The starting design was an antibody Fv set against a mostly helical face of its target, a RelE/ParE family plasmid stabilization system protein from Bacillota.

Target sequence: MESKWGYQLTQKADADLDDIVGYIAVELANPKAAPDFVDKLQGAIEEARSFPESGSLVVNEFVPNTEIRKKLVGNYIMYYLPDFDEKMIFVLRIIYGRRNMDEILRQLNV

Starting design: VH: QVQLVQSGAEVKKPGSSVKVSCKASGYDFKIHSIHWVRQAPGQGLEWMGIIGVLGGRLYYNQRFKGRVTITADESTSTAYMELSSLRSEDTAVYYCARGLLWSYYIDYWGQGTLVTVSS VL: DIVMTQTPLSLSVTPGQPASISCRSSQSLLFDNGYTYLHWYLQKPGQSPQLLIYKASNRFSGVPDRFSGSGSGTDFTLKISRVEAEDVGVYYCMQSLEKPHTFGQGTKLEIK

Predicted complex (target, then binder):
Amino acid sequence: MESKWGYQLTQKADADLDDIVGYIAVELANPKAAPDFVDKLQGAIEEARSFPESGSLVVNEFVPNTEIRKKLVGNYIMYYLPDFDEKMIFVLRIIYGRRNMDEILRQLNV
Amino acid sequence: QVQLVQSGAEVKKPGSSVKVSCKASGYDFKIHSIHWVRQAPGQGLEWMGIIGVLGGRLYYNQRFKGRVTITADESTSTAYMELSSLRSEDTAVYYCARGLLWSYYIDYWGQGTLVTVSS
Amino acid sequence: DIVMTQTPLSLSVTPGQPASISCRSSQSLLFDNGYTYLHWYLQKPGQSPQLLIYKASNRFSGVPDRFSGSGSGTDFTLKISRVEAEDVGVYYCMQSLEKPHTFGQGTKLEIK
């Protein structure tokens, strides 16, 4: 029987989420698509809380020894770090999937 | 249309507690946060805390030293702020206000609830 | 905590004339996503605050175009190109980059 881990968004991840939701709901005036994105993100977080290693490892020459993992959330990627000592999922960033991955991965040094 | 309707004015004695309600309507409660902000008579705005309904995220301004409790009931779209161990300095108008999630701007405000603390 | 400092604290303006209010933060409000988490509110006499400008320069829905915001980093300005009687009240800047969110002290605008 698995216990769910805790979770927390970093300041950068909070800003990413607010930016995405604010863009969809307010700037695009698409109030239905914003809740749909939030539901998908919540599902990805819940999956990581139950199965901390379920996301793909981020493997890149800029982050060679990382335990950072990723999950798809619609057209976005949720980058997270499982902390096995604290049993916490740290959501590091939520980034549109077509962005320059090398530059974004260098910024994951939170 | 977005509406935040707060409970009515209250008069309290020092040392007691007050609980202010904030009923939200006209939007999806799930994707918005509720902030609490107070304003003492003739003074500026002081941010008290936030509850984000996504995952029950919660932050209290440390200036209140654990006297503030913020809760929300998603089924009724209602947020609550309770301030304990009241002092005369807590006499203020207490506002609830809507924000996007965690760090975005506050866009719509409740009408305010006057809490008067006097002996 | 990020300290927000407004100047002036009080302003008297002849109707039809411009007004300018400054807000300074104790640290940069620019985040690495390119947005600046600085917002402006107006509290008219006897009313709740209302949003005027979000993210430094964006007018909120229904806000007249005589209001504009500018600035970056730590220095921000709210301008009213032609002050009208309905513009009286107290103007606040607020940062939402970090918790606790913090307001400036307010700038009272009066008509003379």

All structures and shifts in binding were computed, and none was confirmed by measurement. Numbering runs sequentially along each chain.

Heavy-chain CDR-H3 lay across target D14, L17, D18 and V21. CDR-H1 covered target A34, P35, V38 and D39, while CDR-H2 reached D14 and Q42. The light-chain loops met target Q11, K12, A15, D19 and E27. Each step was compared with the parent, the best design up to that point.

Step 1 modeled heavy-chain K to G at position 30, which appeared to impair binding. In CDR-H1, K30 had formed a salt bridge with target D39. The glycine variant could not be placed reliably, so its contacts were unknown, but loss of the charge pair was a plausible cause. The parent was kept.

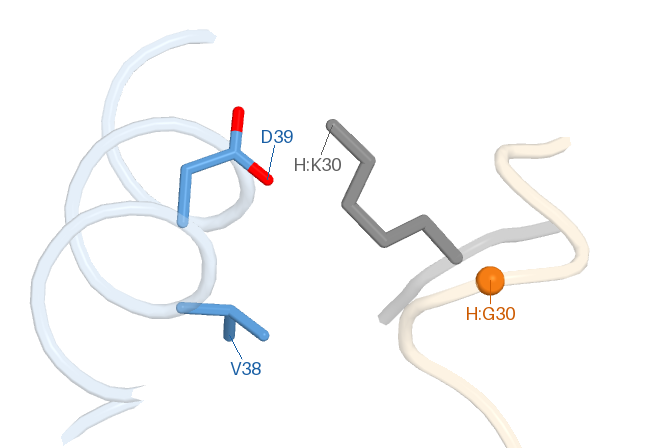
Heavy-chain K to G at position 30, with the old side chain in gray, the new residue in orange, and target V38 and D39 in blue. The close-ups each come from a single predicted structure, whose polar contacts are dashed; only those that persist from model to model count as bonds in the text.

Step 2 changed light-chain F to W at position 31, and its predicted effect on binding was essentially nil. In CDR-L1, F31 had rested against target K12 and A15. The larger indole kept both and reached Q11, but the extra contact brought no evident benefit, and the parent stayed.

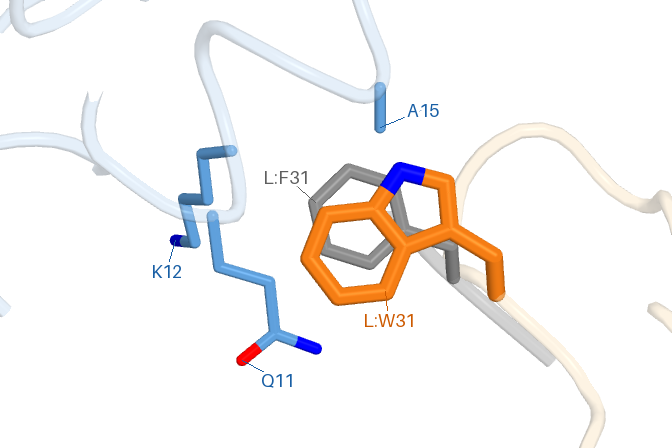
Light-chain F to W at position 31, beside target Q11, K12 and A15.

In step 3, with heavy-chain Y to S at position 104, the target was expected to be held more tightly. This CDR-H3 tyrosine had pressed against target D18, which serine only grazed. Elsewhere, heavy-chain I31 gained contact with target V21, and light-chain D32 packed against target K12. Removing the ring may have let neighboring loops settle closer. This variant became the parent.

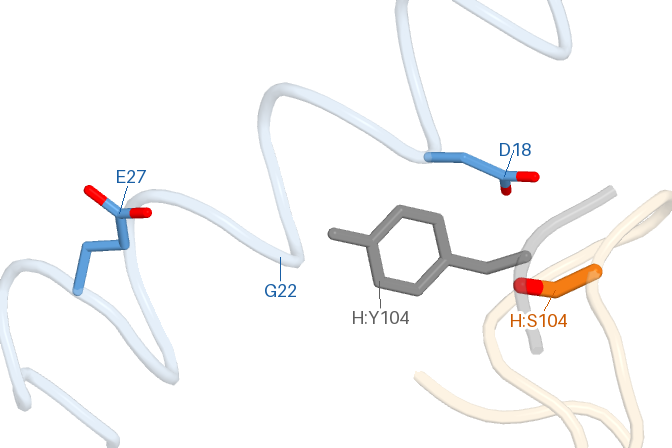
Heavy-chain Y to S at position 104, with target D18, G22 and E27.

Note on step 4, heavy-chain I to V at position 31: predicted affinity stayed about as it was. The shorter CDR-H1 side chain kept target A34, P35 and V38 but lost V21, while heavy-chain L100 picked up target G22. Isoleucine's extra carbon seemed dispensable, and the change was not carried forward.

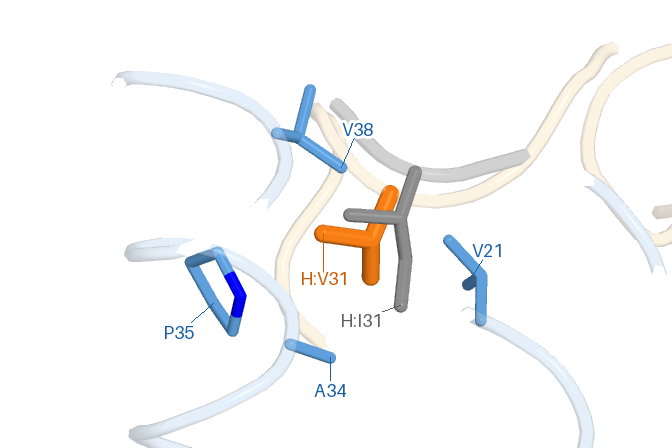
Heavy-chain I to V at position 31, among target V21, A34, P35 and V38.

Step 5 combined heavy-chain S to R at position 103 with light-chain Y to A at position 37, giving a far weaker predicted hit than the parent. Heavy-chain S103 had only brushed target D14 and D18, and light-chain Y37, in CDR-L1, had just reached A15. No dependable pose emerged, and the step could not apportion blame between added bulk in CDR-H3 and the missing ring. Both changes were dropped.

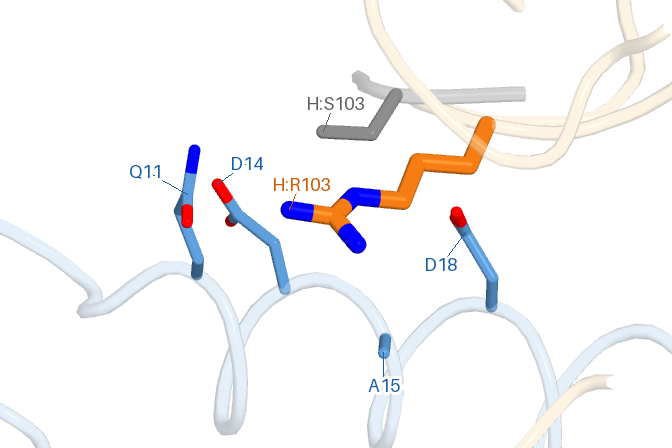
Heavy-chain S to R at position 103, with target Q11, D14, A15 and D18.

In step 6, the binder with heavy-chain L to A at position 101 was predicted to bind far more avidly than the parent. This CDR-H3 leucine had touched target L17, D18 and V21. Alanine kept L17 and D18 and added a backbone hydrogen bond to D18. Heavy-chain L54 reached target L17, heavy-chain G55 made a backbone hydrogen bond to target Q42, and light-chain K55 formed a salt bridge with target D19, although heavy-chain I31 lost V21. The scattered gains suggested that leucine had been propping the surfaces apart. The variant became the parent.

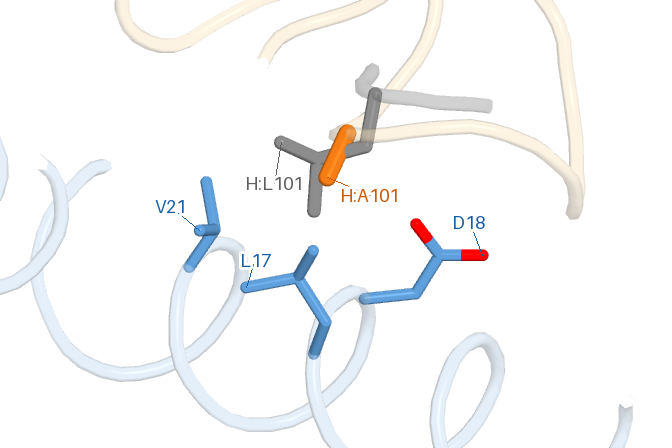
Heavy-chain L to A at position 101, facing target L17, D18 and V21.

Step 7 modeled heavy-chain I to V at position 31 together with light-chain Y to K at position 35, and the pair appeared to enhance binding. In CDR-L1, Y35 had lain against target D19 and hydrogen-bonded to it; lysine kept the packing and formed a salt bridge. Heavy-chain V31 held target A34 and P35 but not V38, and the bond from heavy-chain G55 to target Q42 disappeared. Since valine alone had been neutral on an earlier parent, the charge pair was the likelier source of the gain, though lysine was never tested alone. Both changes entered the parent.

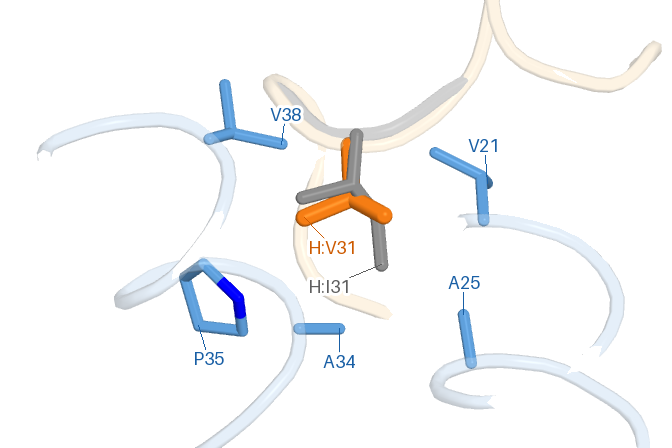
Heavy-chain I to V at position 31, with target V21, A25, A34, P35 and V38.

What heavy-chain W to L at position 102 did in step 8 was reduce predicted binding sharply. Leucine preserved this CDR-H3 position's packing against target D14 and its backbone hydrogen bond to D18, but the hydrogen bond to D14 was gone. An indole can donate to a carboxylate and a leucine side chain cannot, which probably explained much of the loss. The parent was retained.

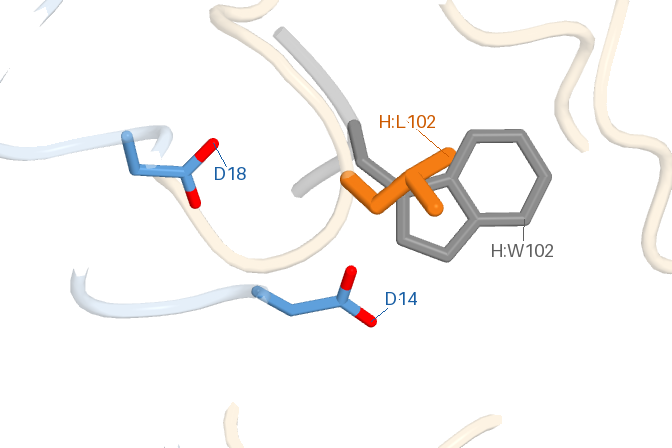
Heavy-chain W to L at position 102, next to target D14 and D18.

In step 9, with heavy-chain V to A at position 31 and light-chain F to M at position 31, the target was expected to be held more weakly. Alanine still touched target A34 and P35, but neighboring heavy-chain K30 lost P35. Methionine kept target Q11 and A15 and gave up K12. Thinner packing at either site could have been responsible, and neither change was kept.

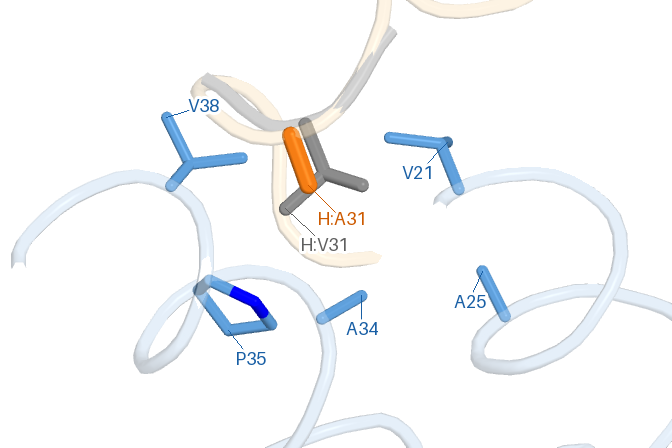
Heavy-chain V to A at position 31, with target V21, A25, A34, P35 and V38.

Note on step 10, heavy-chain S to R at position 103 alone: computed affinity fell steeply. The backbone hydrogen bond from this position to target D18 survived, but heavy-chain L100 came off D18, and heavy-chain A101 lost both target L17 and its own backbone bond to D18. Despite the acidic surroundings, arginine seemed too bulky for the loop to seat properly, which may also have contributed in step 5. The parent stood.

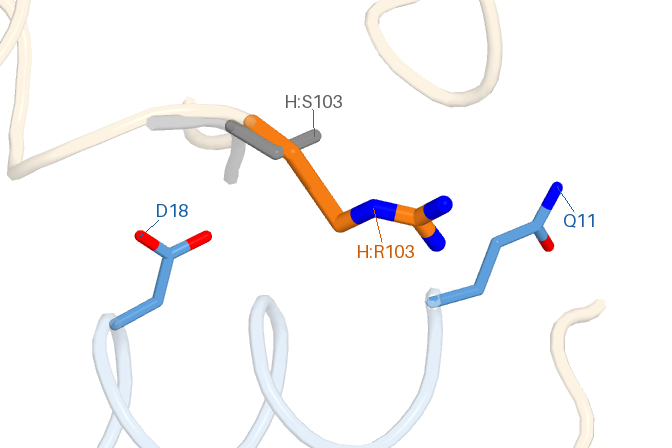
Heavy-chain S to R at position 103, near target Q11 and D18.

Step 11, light-chain L to I at position 97, gave a predicted hit comparable to the parent. Either residue made the same backbone hydrogen bond from CDR-L3 to target Q11, so side-chain branching apparently mattered little. Leucine stayed.

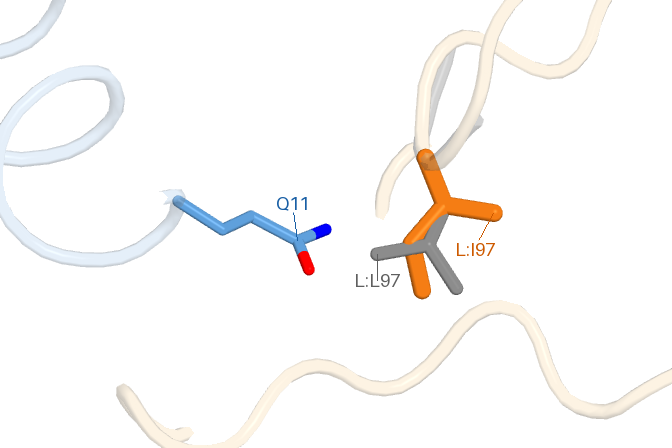
Light-chain L to I at position 97, beside target Q11.

In step 12, the binder with heavy-chain S to G at position 104 was expected to bind about as avidly as the parent. Serine's packing against target D18 gave way to a backbone hydrogen bond, and heavy-chain V53 reached target V38. Taken with step 3, this suggested that small size mattered more than the serine hydroxyl. The parent was unchanged.

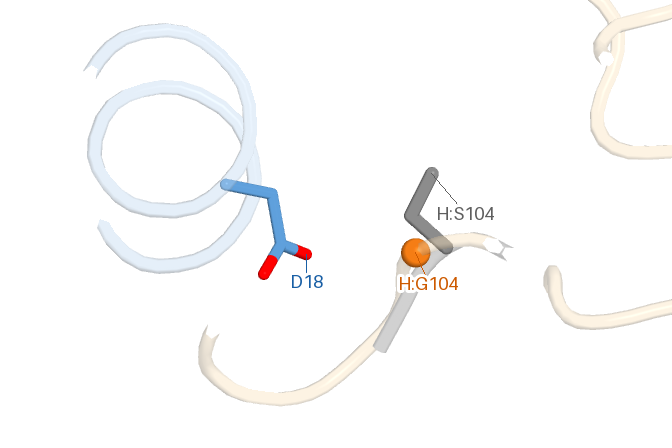
Heavy-chain S to G at position 104, beside target D18.

Step 13 modeled heavy-chain V to A at position 31 with heavy-chain L to I at position 54, and the pair appeared to impair binding severely. Alanine again kept target A34 and P35. In CDR-H2, L54 had nestled among target L9, L17, L41, Q42 and I45. Isoleucine retained the backbone hydrogen bond to target Y7 and now leaned on that residue, but lost L9, L17 and I45. Branching nearer the backbone may have fitted this hydrophobic patch poorly, although neither change was isolated. Both were discarded.

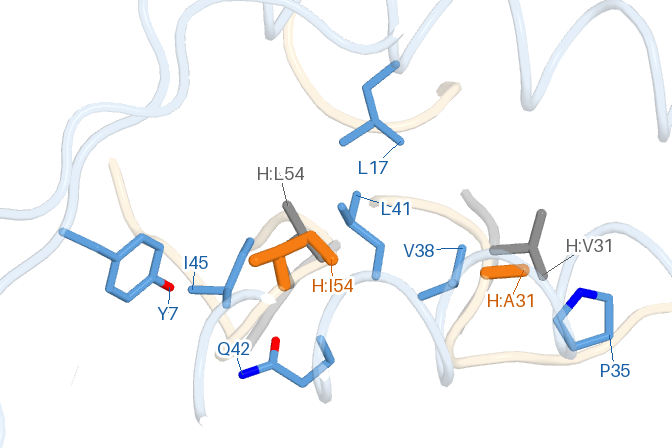
Heavy-chain L to I at position 54 and V to A at position 31, with target Y7, L17, P35, V38, L41, Q42 and I45.

Step 14 returned to light-chain F to W at position 31, and its effect on this parent was to reduce predicted binding. Phenylalanine had covered target Q11, K12 and A15. Tryptophan touched only Q11, and light-chain L97 lost its backbone bond to that residue. The ring tolerated in step 2 perhaps no longer had room after the intervening changes. The parent was kept.

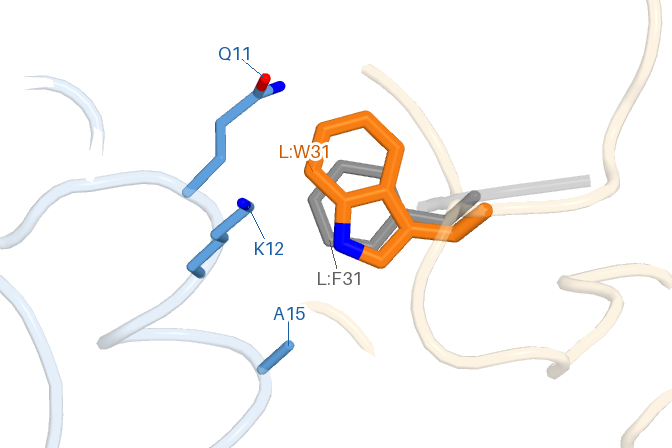
Light-chain F to W at position 31, with target Q11, K12 and A15.

The best design overall came from step 7. It carried heavy-chain I to V at position 31, L to A at position 101 and Y to S at position 104, plus light-chain Y to K at position 35. It was predicted to bind far better than the start, with a confidently modeled interface.

Final design: VH: QVQLVQSGAEVKKPGSSVKVSCKASGYDFKVHSIHWVRQAPGQGLEWMGIIGVLGGRLYYNQRFKGRVTITADESTSTAYMELSSLRSEDTAVYYCARGLAWSSYIDYWGQGTLVTVSS VL: DIVMTQTPLSLSVTPGQPASISCRSSQSLLFDNGKTYLHWYLQKPGQSPQLLIYKASNRFSGVPDRFSGSGSGTDFTLKISRVEAEDVGVYYCMQSLEKPHTFGQGTKLEIK

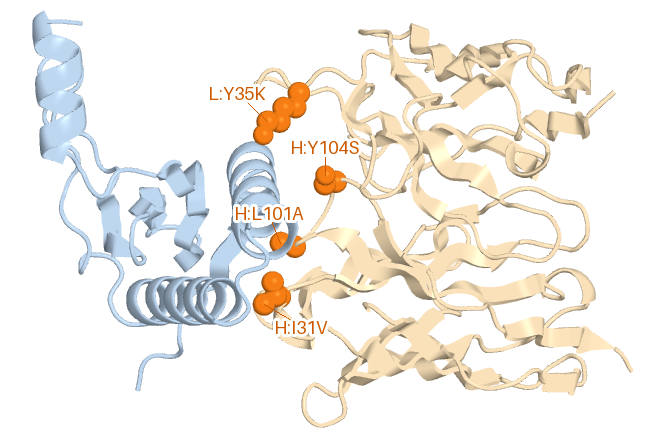
The whole final complex, with the target in pale blue, the binder in pale orange, and side chains that differ from the start as orange spheres.

The predictions favored a binder seated closely on the target's acidic stretch of D14, D18 and D19. In heavy-chain CDR-H3, that meant W102 hydrogen-bonding to D14, flanked by small residues at 101, 103 and 104 that seemed to let the backbone approach D18. Complementary charges surrounded this core: heavy-chain R57 paired with target D14, light-chain K35 and K55 with D19, and heavy-chain K30 with D39. The favored packing came from leucine at heavy-chain 54 in the hydrophobic patch, valine or isoleucine at heavy-chain 31, and phenylalanine at light-chain 31. The predictions argued against bulk at heavy-chain 101, 103 or 104, against giving up heavy-chain W102 or K30, and against enlarging light-chain F31 in the final interface.